Our starting design is an antibody Fv, modelled against 8-oxo-dGTP diphosphatase from Flammeovirga. Everything we say about it, structures and binding effects alike, comes from computation, and none of it has been measured.

The target sequence, which may be one domain of the enzyme: MTTKQLLQVATAVIINPDSPEEFLLAKRPLDRHLGGQWEFAGGKIEEGEDPEHAIVRELKEEFDIEVEVINKVCQHVYHYPEVSLDLHTFRVKIVSGDIKLLEHDAAVWVSKNEVETYLLASSNHEILQHI

The starting design: VH: EVQLQQSGTVLARPGASVKMSCEASGYTSTLRGLHWLKKRPGQGLEWIGTIYLYDGRTSYNQRFKGKAKLTAVTSTSTAYMELSSLTNEDSAVYYCTRYSWGYNDPGLTAYWGQGTTLTVSS VL: DIQMTQTTSSLSASLGDRVTISCRASQDIKNYLTWYQQKPDGTVKLLIYYASSLGSGVPSRFSGSGSGTDYSLTISNLEQEDVANYFCQQSYKSPKTFGGGTKLEIK

A model of the two together, with the target as the first chain:
């Protein structure tokens, strides 16, 4: 019998600097867990790390951008068969740098209404209720 | 340095269509938009729309849907705007613009093309 | 559409003065407000973005302030090179809209 771990994750609603009604979706690499799905970008919160610090660090690693957190959007738990996630979601703005795809296969700017045309990661659907 | 070079002055008759260009040189991020603006004498600037080079995605001011069509050729970093069914109201200077982060100094900067003058006369 | 109003269309001031140019939005624009300088030769420079952030390479004698619907551009220690048209823009909601501009002249 395997007990699922609850992983602490930070995710970002990255505001389009050219149009703040839009935000970034990024496509997971095909060779990763849930590959080929689109997501609000983010990553694991490290032991003892503040969630806001985690999202700033993750976006630097994934896109080579500097961001500021505008506000917390939501926090929710999602249960996959293999793992459970506690997602801390922040709205952020880019304060320097142009997005580089260091870890994702693709990225697009979307409005909330456009999201339904993308295969969004199941854990990310709750975020749509709060943006 | 980013430079935006626009095509030259256009004279047109009512009912015609015209196509103008904006060529970007220097460093260009395809995830930043290229914006088109209209300036008529005695009036403020109007935003027409934005095009992104990474996929040709466009966003339009509703007032210009059907009037303006934005396209781009990514390999030449050139954006185009076609204006159709021209009237005297379309006589204006048209600018293309985009933003960039500064390399030497922190903060945002903006680049503006020199403008394309369109005159529609009967 | 969000209307952007600059009620002062022209302004005269002396070298060394401190001047303030106002811009009002018809609704809250959440600090998505940009100030531009257009010099007489037609060149346009971004001065301030996000209401108060200084543009790249812009002298610190330029500053932006305000929130909600009311925004201001302040030019301290006015110099001859500051002769220009100053206009604001909101980018909070589509369509992006502009103020009518304020022309600054030196006496």
């Amino acid at each position: 019998m395997t007990t699922k771990q609850l992983l602490q994750v930070a995710t970002a609603v990255i505001i389009n600097p050219d149009s703040p009604e839009e935000f970034l979706l990024a496509k997971r690499p095909l060779d990763r867990h849930l590959g080929g799905q689109w997501e609000f970008a983010g990553g694991k919160i490290e032991e003892g790390e503040d969630p806001e610090h985690a999202i700033v660090r993750e976006l630097k690693e994934e896109f080579d951008i500097e961001v500021e957190v505008i506000n917390k959007v939501c926090q929710h738990v999602y249960h996959y068969p293999e793992v459970s996630l506690d997602l801390h979601t922040f709205r952020v703005k880019i304060v320097s740098g142009d997005i580089k795809l260091l870890e994702h296969d693709a990225a697009v700017w979307v409005s909330k209404n456009e999201v339904e045309t993308y295969l969004l990661a199941s854990s990310n659907h709750e975020i749509l209720q709060h943006i | 340095e980013v430079q935006l070079q626009q095509s030259g002055t256009v004279l047109a008759r009512p009912g015609a269509s015209v196509k103008m260009s904006c060529e970007a040189s220097g460093y260009t991020s395809t995830l930043r938009g290229l914006h088109w603006l209209k300036k008529r004498p005695g009036q403020g600037l109007e935003w027409i729309g934005t095009i992104y080079l990474y996929d040709g995605r466009t966003s339009y001011n509703q007032r210009f849907k059907g009037k303006a069509k934005l396209t781009a050729v990514t390999s030449t970093s050139t954006a185009y705007m076609e204006l159709s069914s021209l009237t005297n109201e379309d006589s204006a200077v048209y600018y293309c613009t985009r933003y960039s982060w500064g390399y030497n100094d922190p903060g945002l900067t903006a680049y503006w093309g020199q403008g394309t003058t369109l005159t529609v006369s009967s | 559409d969000i209307q952007m109003t600059q009620t002062t269309s022209s302004l005269s001031a002396s070298l060394g003065d401190r001047v303030t140019i106002s811009c009002r939005a018809s609704q809250d624009i959440k600090n998505y407000l940009t100030w531009y300088q257009q010099k007489p030769d037609g060149t346009v420079k971004l001065l301030i973005y996000y209401a108060s952030s200084l543009g790249s390479g812009v002298p610190s004698r330029f500053s932006g302030s305000g929130s909600g619907t009311d925004y201001s551009l302040t030019i301290s220690n006015l110099e001859q090179e500051d002769v220009a048209n100053y206009f604001c823009q909101q980018s909070y909601k589509s369509p992006k809209t502009f103020g009518g501009g304020t022309k600054l002249e030196i006496k």

We number each chain sequentially, without an antibody numbering scheme. Binder residues are marked VH or VL, and unmarked residues belong to the target.

The Fv sits across a loop and its neighbouring strands. On the loop, D18 forms a salt bridge with VH R32, lies against VH H35, and makes hydrogen bonds with VH G33 and VL K96, while P20 meets VL Y32. Next door, VH W101 covers I94 through G97, with VL Y50 on K93 and VH L31 on I99. Finally, VH Y52, VH Y54 and VH R57 gather around the strand that carries W109. This design is the current lead as we begin.

## Variant 1: VH R32H

We start in CDR-H1, where VH R32 rests against P17 and pairs its charge with D18. The mutation puts a histidine there.

Predicted affinity falls sharply. The variant cannot be placed on the target with confidence, so we have no new contacts to read. Histidine is shorter than arginine and mostly neutral, which makes loss of the salt bridge the likely cause.

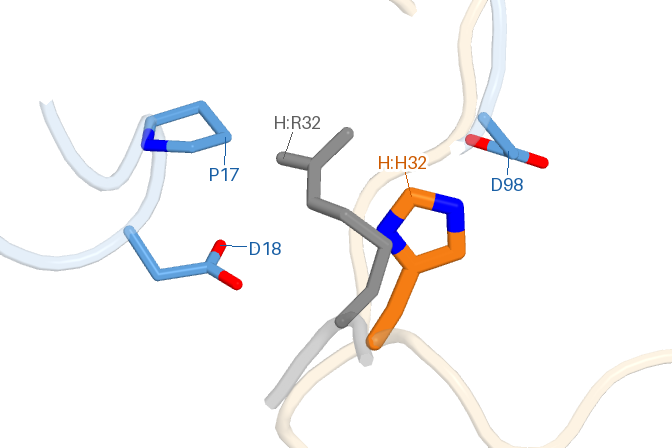
VH R32H laid onto the earlier design's pose near P17, D18 and D98, with the old side chain gray, the new one orange and target residues blue. Here and below, any dashes link polar atoms that lie close in one sampled model; the discussion ignores those that don't recur across predictions.

## Variant 2: VH Y99R

In CDR-H3, VH Y99 only grazes D18. Arginine brings a positive charge to this spot beside the aspartate.

The calculation strongly disfavors it, and no reliable binding geometry emerges. With VH R32 and VL K96 already around D18, another cation may crowd the site. The tyrosine ring may also support the binder's own loops.

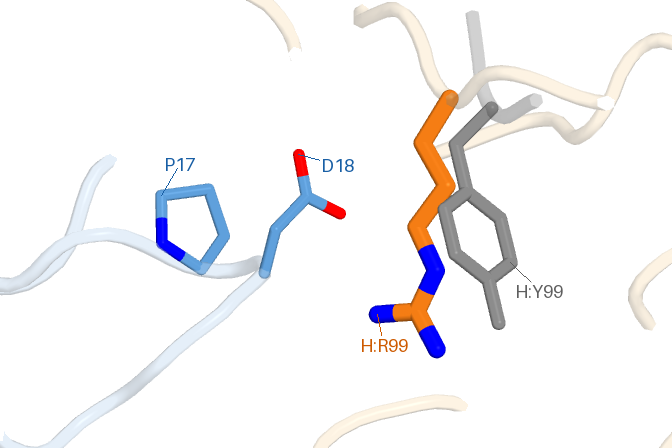
VH Y99R, shown with target residues P17 and D18.

## Variant 3: VL Y50I

Over in CDR-L2, VL Y50 lies against K93. We exchange its ring for the branched side chain of isoleucine.

By the score, this variant is far inferior to the current lead. Yet VL I50 still touches K93, so the contacts alone don't explain the drop. Perhaps a broad aromatic face suits the long lysine side chain better than a compact aliphatic group does.

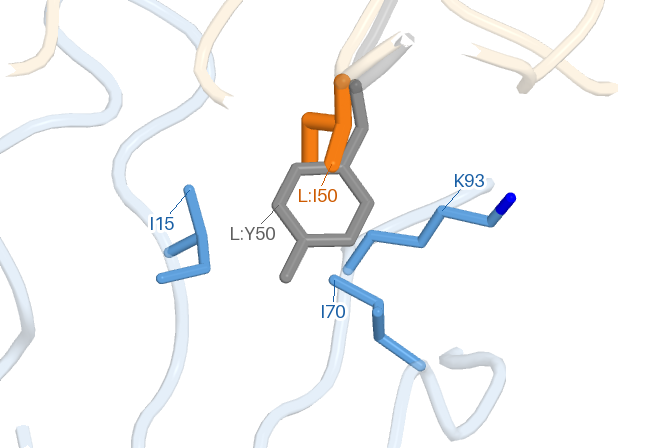
VL Y50I near I15, I70 and K93, with the old binder laid onto the new pose.

## Variant 4: VL Y50L

We stay with the tyrosine on K93 and now make it leucine, which branches one carbon farther from the backbone.

Again predicted affinity falls steeply, and this time the placement of the Fv is uncertain. Two differently shaped aliphatic residues fare poorly, which suggests that what is missing is the tyrosine's ring, reach or hydroxyl.

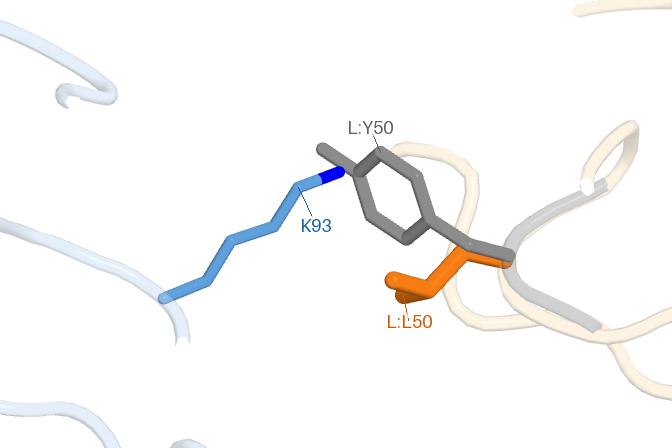
VL Y50L beside K93, with the variant laid onto the earlier design's pose.

## Variant 5: VH Y52F

VH Y52, in CDR-H2, makes a hydrogen bond to N16 and leans on W109. Phenylalanine keeps the ring and omits the hydroxyl.

This mutation is heavily disfavored by the calculation, which finds no trustworthy arrangement for the complex. Since only one oxygen separates the two residues, we can reasonably infer that the hydroxyl matters, probably through its bond to N16.

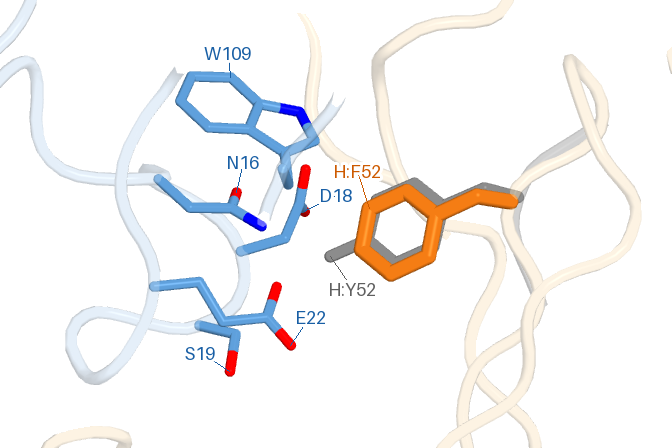
VH Y52F among N16, D18, S19, E22 and W109.

## Variant 6: VL Y32L

In CDR-L1, the side chain of VL Y32 sits against P20. Here it becomes leucine.

The result is much inferior by the score, and the modelled complex is too uncertain to inspect. Proline rings often pair well with aromatic faces, and leucine presumably cannot supply that flat surface.

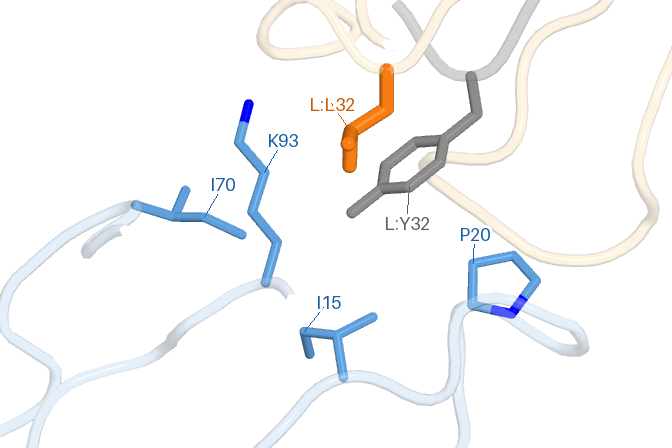
VL Y32L with I15, P20, I70 and K93.

## Variant 7: VH H35R

Back in CDR-H1, VH H35 is tucked against D18. Arginine makes this side chain longer and positively charged.

We see a large fall in predicted affinity. VH R35 keeps no consistent contact with the target, so the salt bridge we might imagine does not appear. As with VH Y99R, an opposite charge near D18 seems of little use unless the side chain also fits.

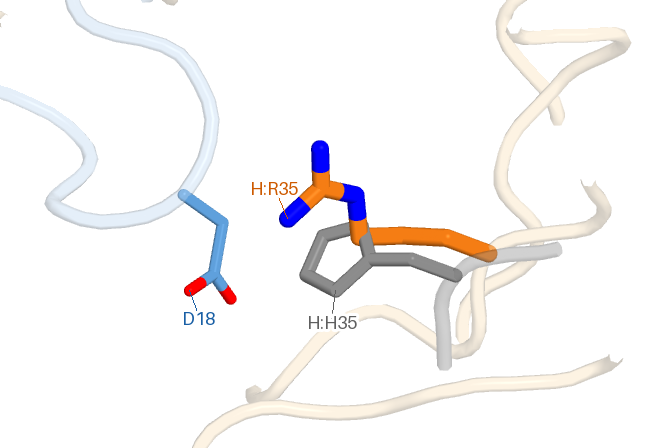
VH H35R next to target residue D18.

## Variant 8: VH Y54D

VH Y54, in CDR-H2, covers V108 and forms a hydrogen bond with the backbone of W109. Its replacement is aspartate.

The calculation disfavors this by a wide margin and leaves the binding mode unresolved. A short, charged side chain is probably a poor partner for valine, and it may not reach the backbone that the tyrosine does. The starting design remains the current lead.

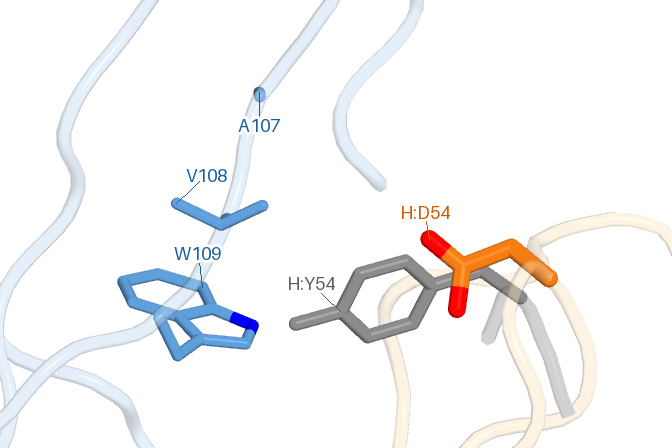
VH Y54D alongside A107, V108 and W109.

## Variant 9: VH W101M

Now consider VH W101 in CDR-H3, which spans I94, V95, S96 and G97 and hydrogen-bonds to the G97 backbone. We substitute methionine, which is hydrophobic and flexible.

Predicted affinity falls. VH M101 still meets V95, S96 and G97, but the I94 contact and the hydrogen bond are gone. A slender chain apparently covers this stretch less well than a ring.

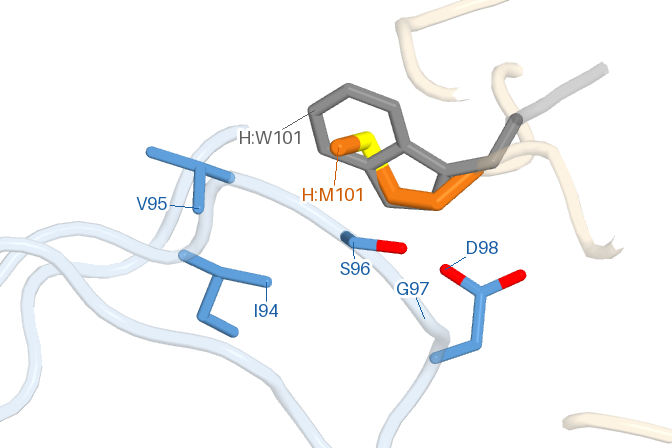
VH W101M with the target stretch from I94 to D98.

## Variant 10: VH W101F

Take the same tryptophan, with its hold on I94 through G97 and its bond to the G97 backbone, and make it phenylalanine.

This variant is favored by the calculation and becomes the current lead. VH F101 keeps the whole stretch covered, including I94. The bond to G97 goes, and a backbone hydrogen bond to D98 appears. Elsewhere, VH L31 gains contact with A107, VH R32 with D98, and VH Y54 now rests against W109. A plausible reading is that the smaller ring preserves the coverage that methionine loses while letting neighbouring loops settle closer.

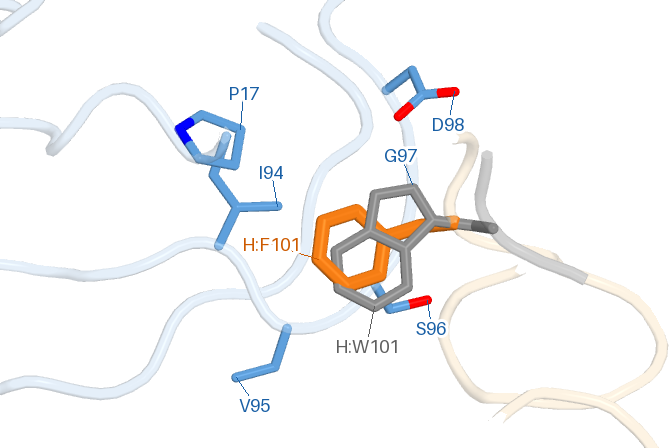
VH W101F with P17 and residues I94 through D98.

## Variant 11: VH Y52Q

With VH W101F carried forward, we return to VH Y52, the partner of N16 and W109. Glutamine offers a polar tip on a flexible chain.

It proves inferior by the score. VH Q52 only brushes W109 and makes no bond to N16. VH R57 picks up a hydrogen bond to the W109 backbone, but VH H35 loses one to D18, VH Y54 no longer rests on W109, and VL Y50 leaves K93. Together with VH Y52F, this suggests that the position needs both ring and hydroxyl, so the tyrosine stays.

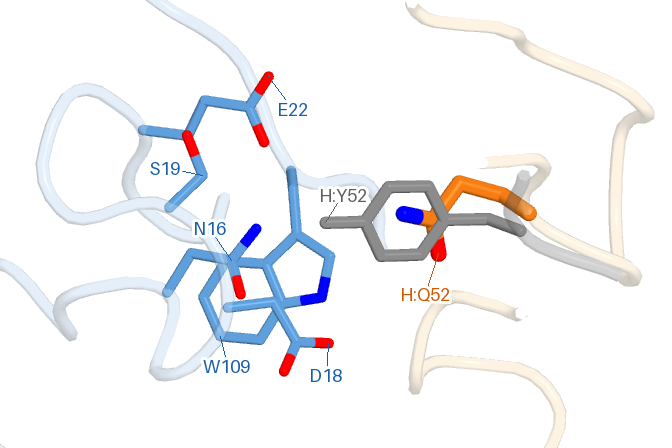
VH Y52Q, drawn with N16, D18, S19, E22 and W109.

## Variant 12: VL S91I

In CDR-L3, VL S91 makes only glancing contact with P20. Isoleucine puts a larger, nonpolar group in its place.

Predicted affinity rises, and VL S91I joins VH W101F in the current lead. VL I91 now sits against P20. It probably fills space that serine leaves open, burying more of the proline's nonpolar ring.

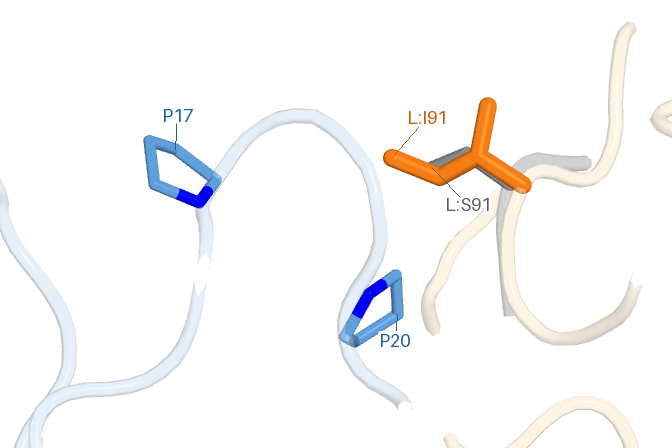
VL S91I near P17 and P20.

## Variant 13: VH Y103N

In the current lead, VH Y103 of CDR-H3 touches D64, G97 and K100 and hydrogen-bonds to the D98 backbone. The mutation shortens it to asparagine.

Predicted affinity is essentially unchanged, and the current lead keeps its tyrosine. VH N103 merely skims D64, S96, G97 and K100, so the contacts would have led us to expect a cost. Evidently a residue can look well engaged in a model and contribute little.

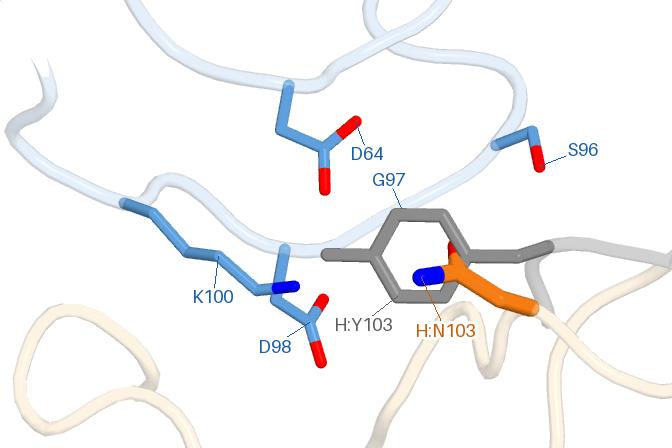
VH Y103N with D64, S96, G97, D98 and K100.

## Variant 14: VH L31Y

VH L31, in CDR-H1, lies on I99 and A107 and makes a backbone hydrogen bond to W109. We change it to tyrosine.

The variant is superior by the score and takes over as the current lead. VH Y31 retains those contacts, reaches L101, and adds a hydrogen bond to the A107 backbone. The likely gain is a ring that covers more of this hydrophobic patch, with a polar tip able to meet exposed backbone. VH Y103 loses its G97 contact and its bond to D98, which fits the modest role we just inferred for it.

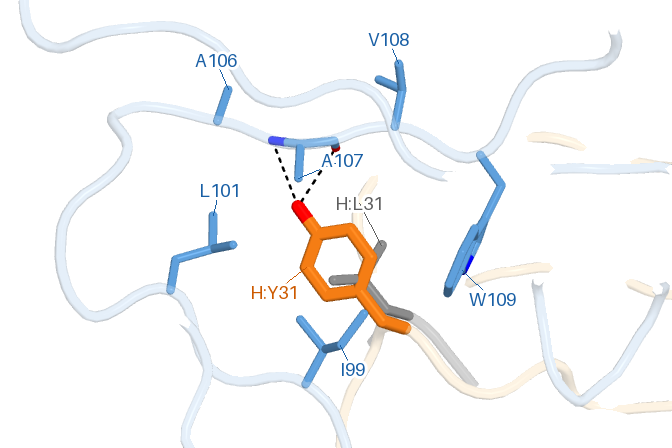
VH L31Y among I99, L101 and residues A106 through W109.

## The resulting design

The best design overall combines VH L31Y/W101F with VL S91I: VH: EVQLQQSGTVLARPGASVKMSCEASGYTSTYRGLHWLKKRPGQGLEWIGTIYLYDGRTSYNQRFKGKAKLTAVTSTSTAYMELSSLTNEDSAVYYCTRYSFGYNDPGLTAYWGQGTTLTVSS VL: DIQMTQTTSSLSASLGDRVTISCRASQDIKNYLTWYQQKPDGTVKLLIYYASSLGSGVPSRFSGSGSGTDYSLTISNLEQEDVANYFCQQIYKSPKTFGGGTKLEIK

Its predicted affinity is far above that of the starting design, and its interface is modelled with confidence. In that model, VH R32 forms salt bridges with both D18 and D98, and VH S100 also hydrogen-bonds to D98.

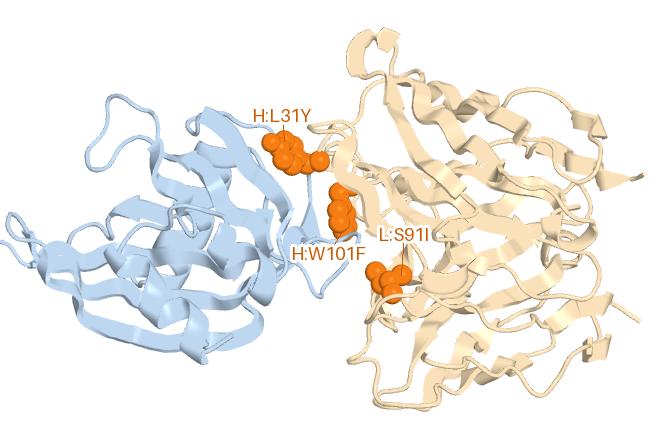
The whole final complex, with the target pale blue, the binder pale orange, and the side chains of VH L31Y/W101F and VL S91I as orange spheres.

So what does this target want from a binder? Around D18, the predictions favor a precise polar arrangement, with arginine at VH 32 and histidine at VH 35. At P20, they favor nonpolar cover from tyrosine at VL 32 and isoleucine at VL 91. Around the W109 strand, they favor tyrosines at VH 31, VH 52 and VH 54, each combining packing with a hydrogen bond. Across I94 to G97, they favor an aromatic ring at VH 101, with phenylalanine ahead of tryptophan. Tyrosine is also preferred at VL 50, although its K93 contact is absent from the final model, while VH 103 tolerates asparagine.

The changes to avoid, by these calculations, are extra arginines near D18, shortening VH R32 to histidine, removing the hydroxyl of VH Y52, and trading the rings at VH 52, VH 54, VH 101, VL 32 or VL 50 for smaller, nonaromatic side chains.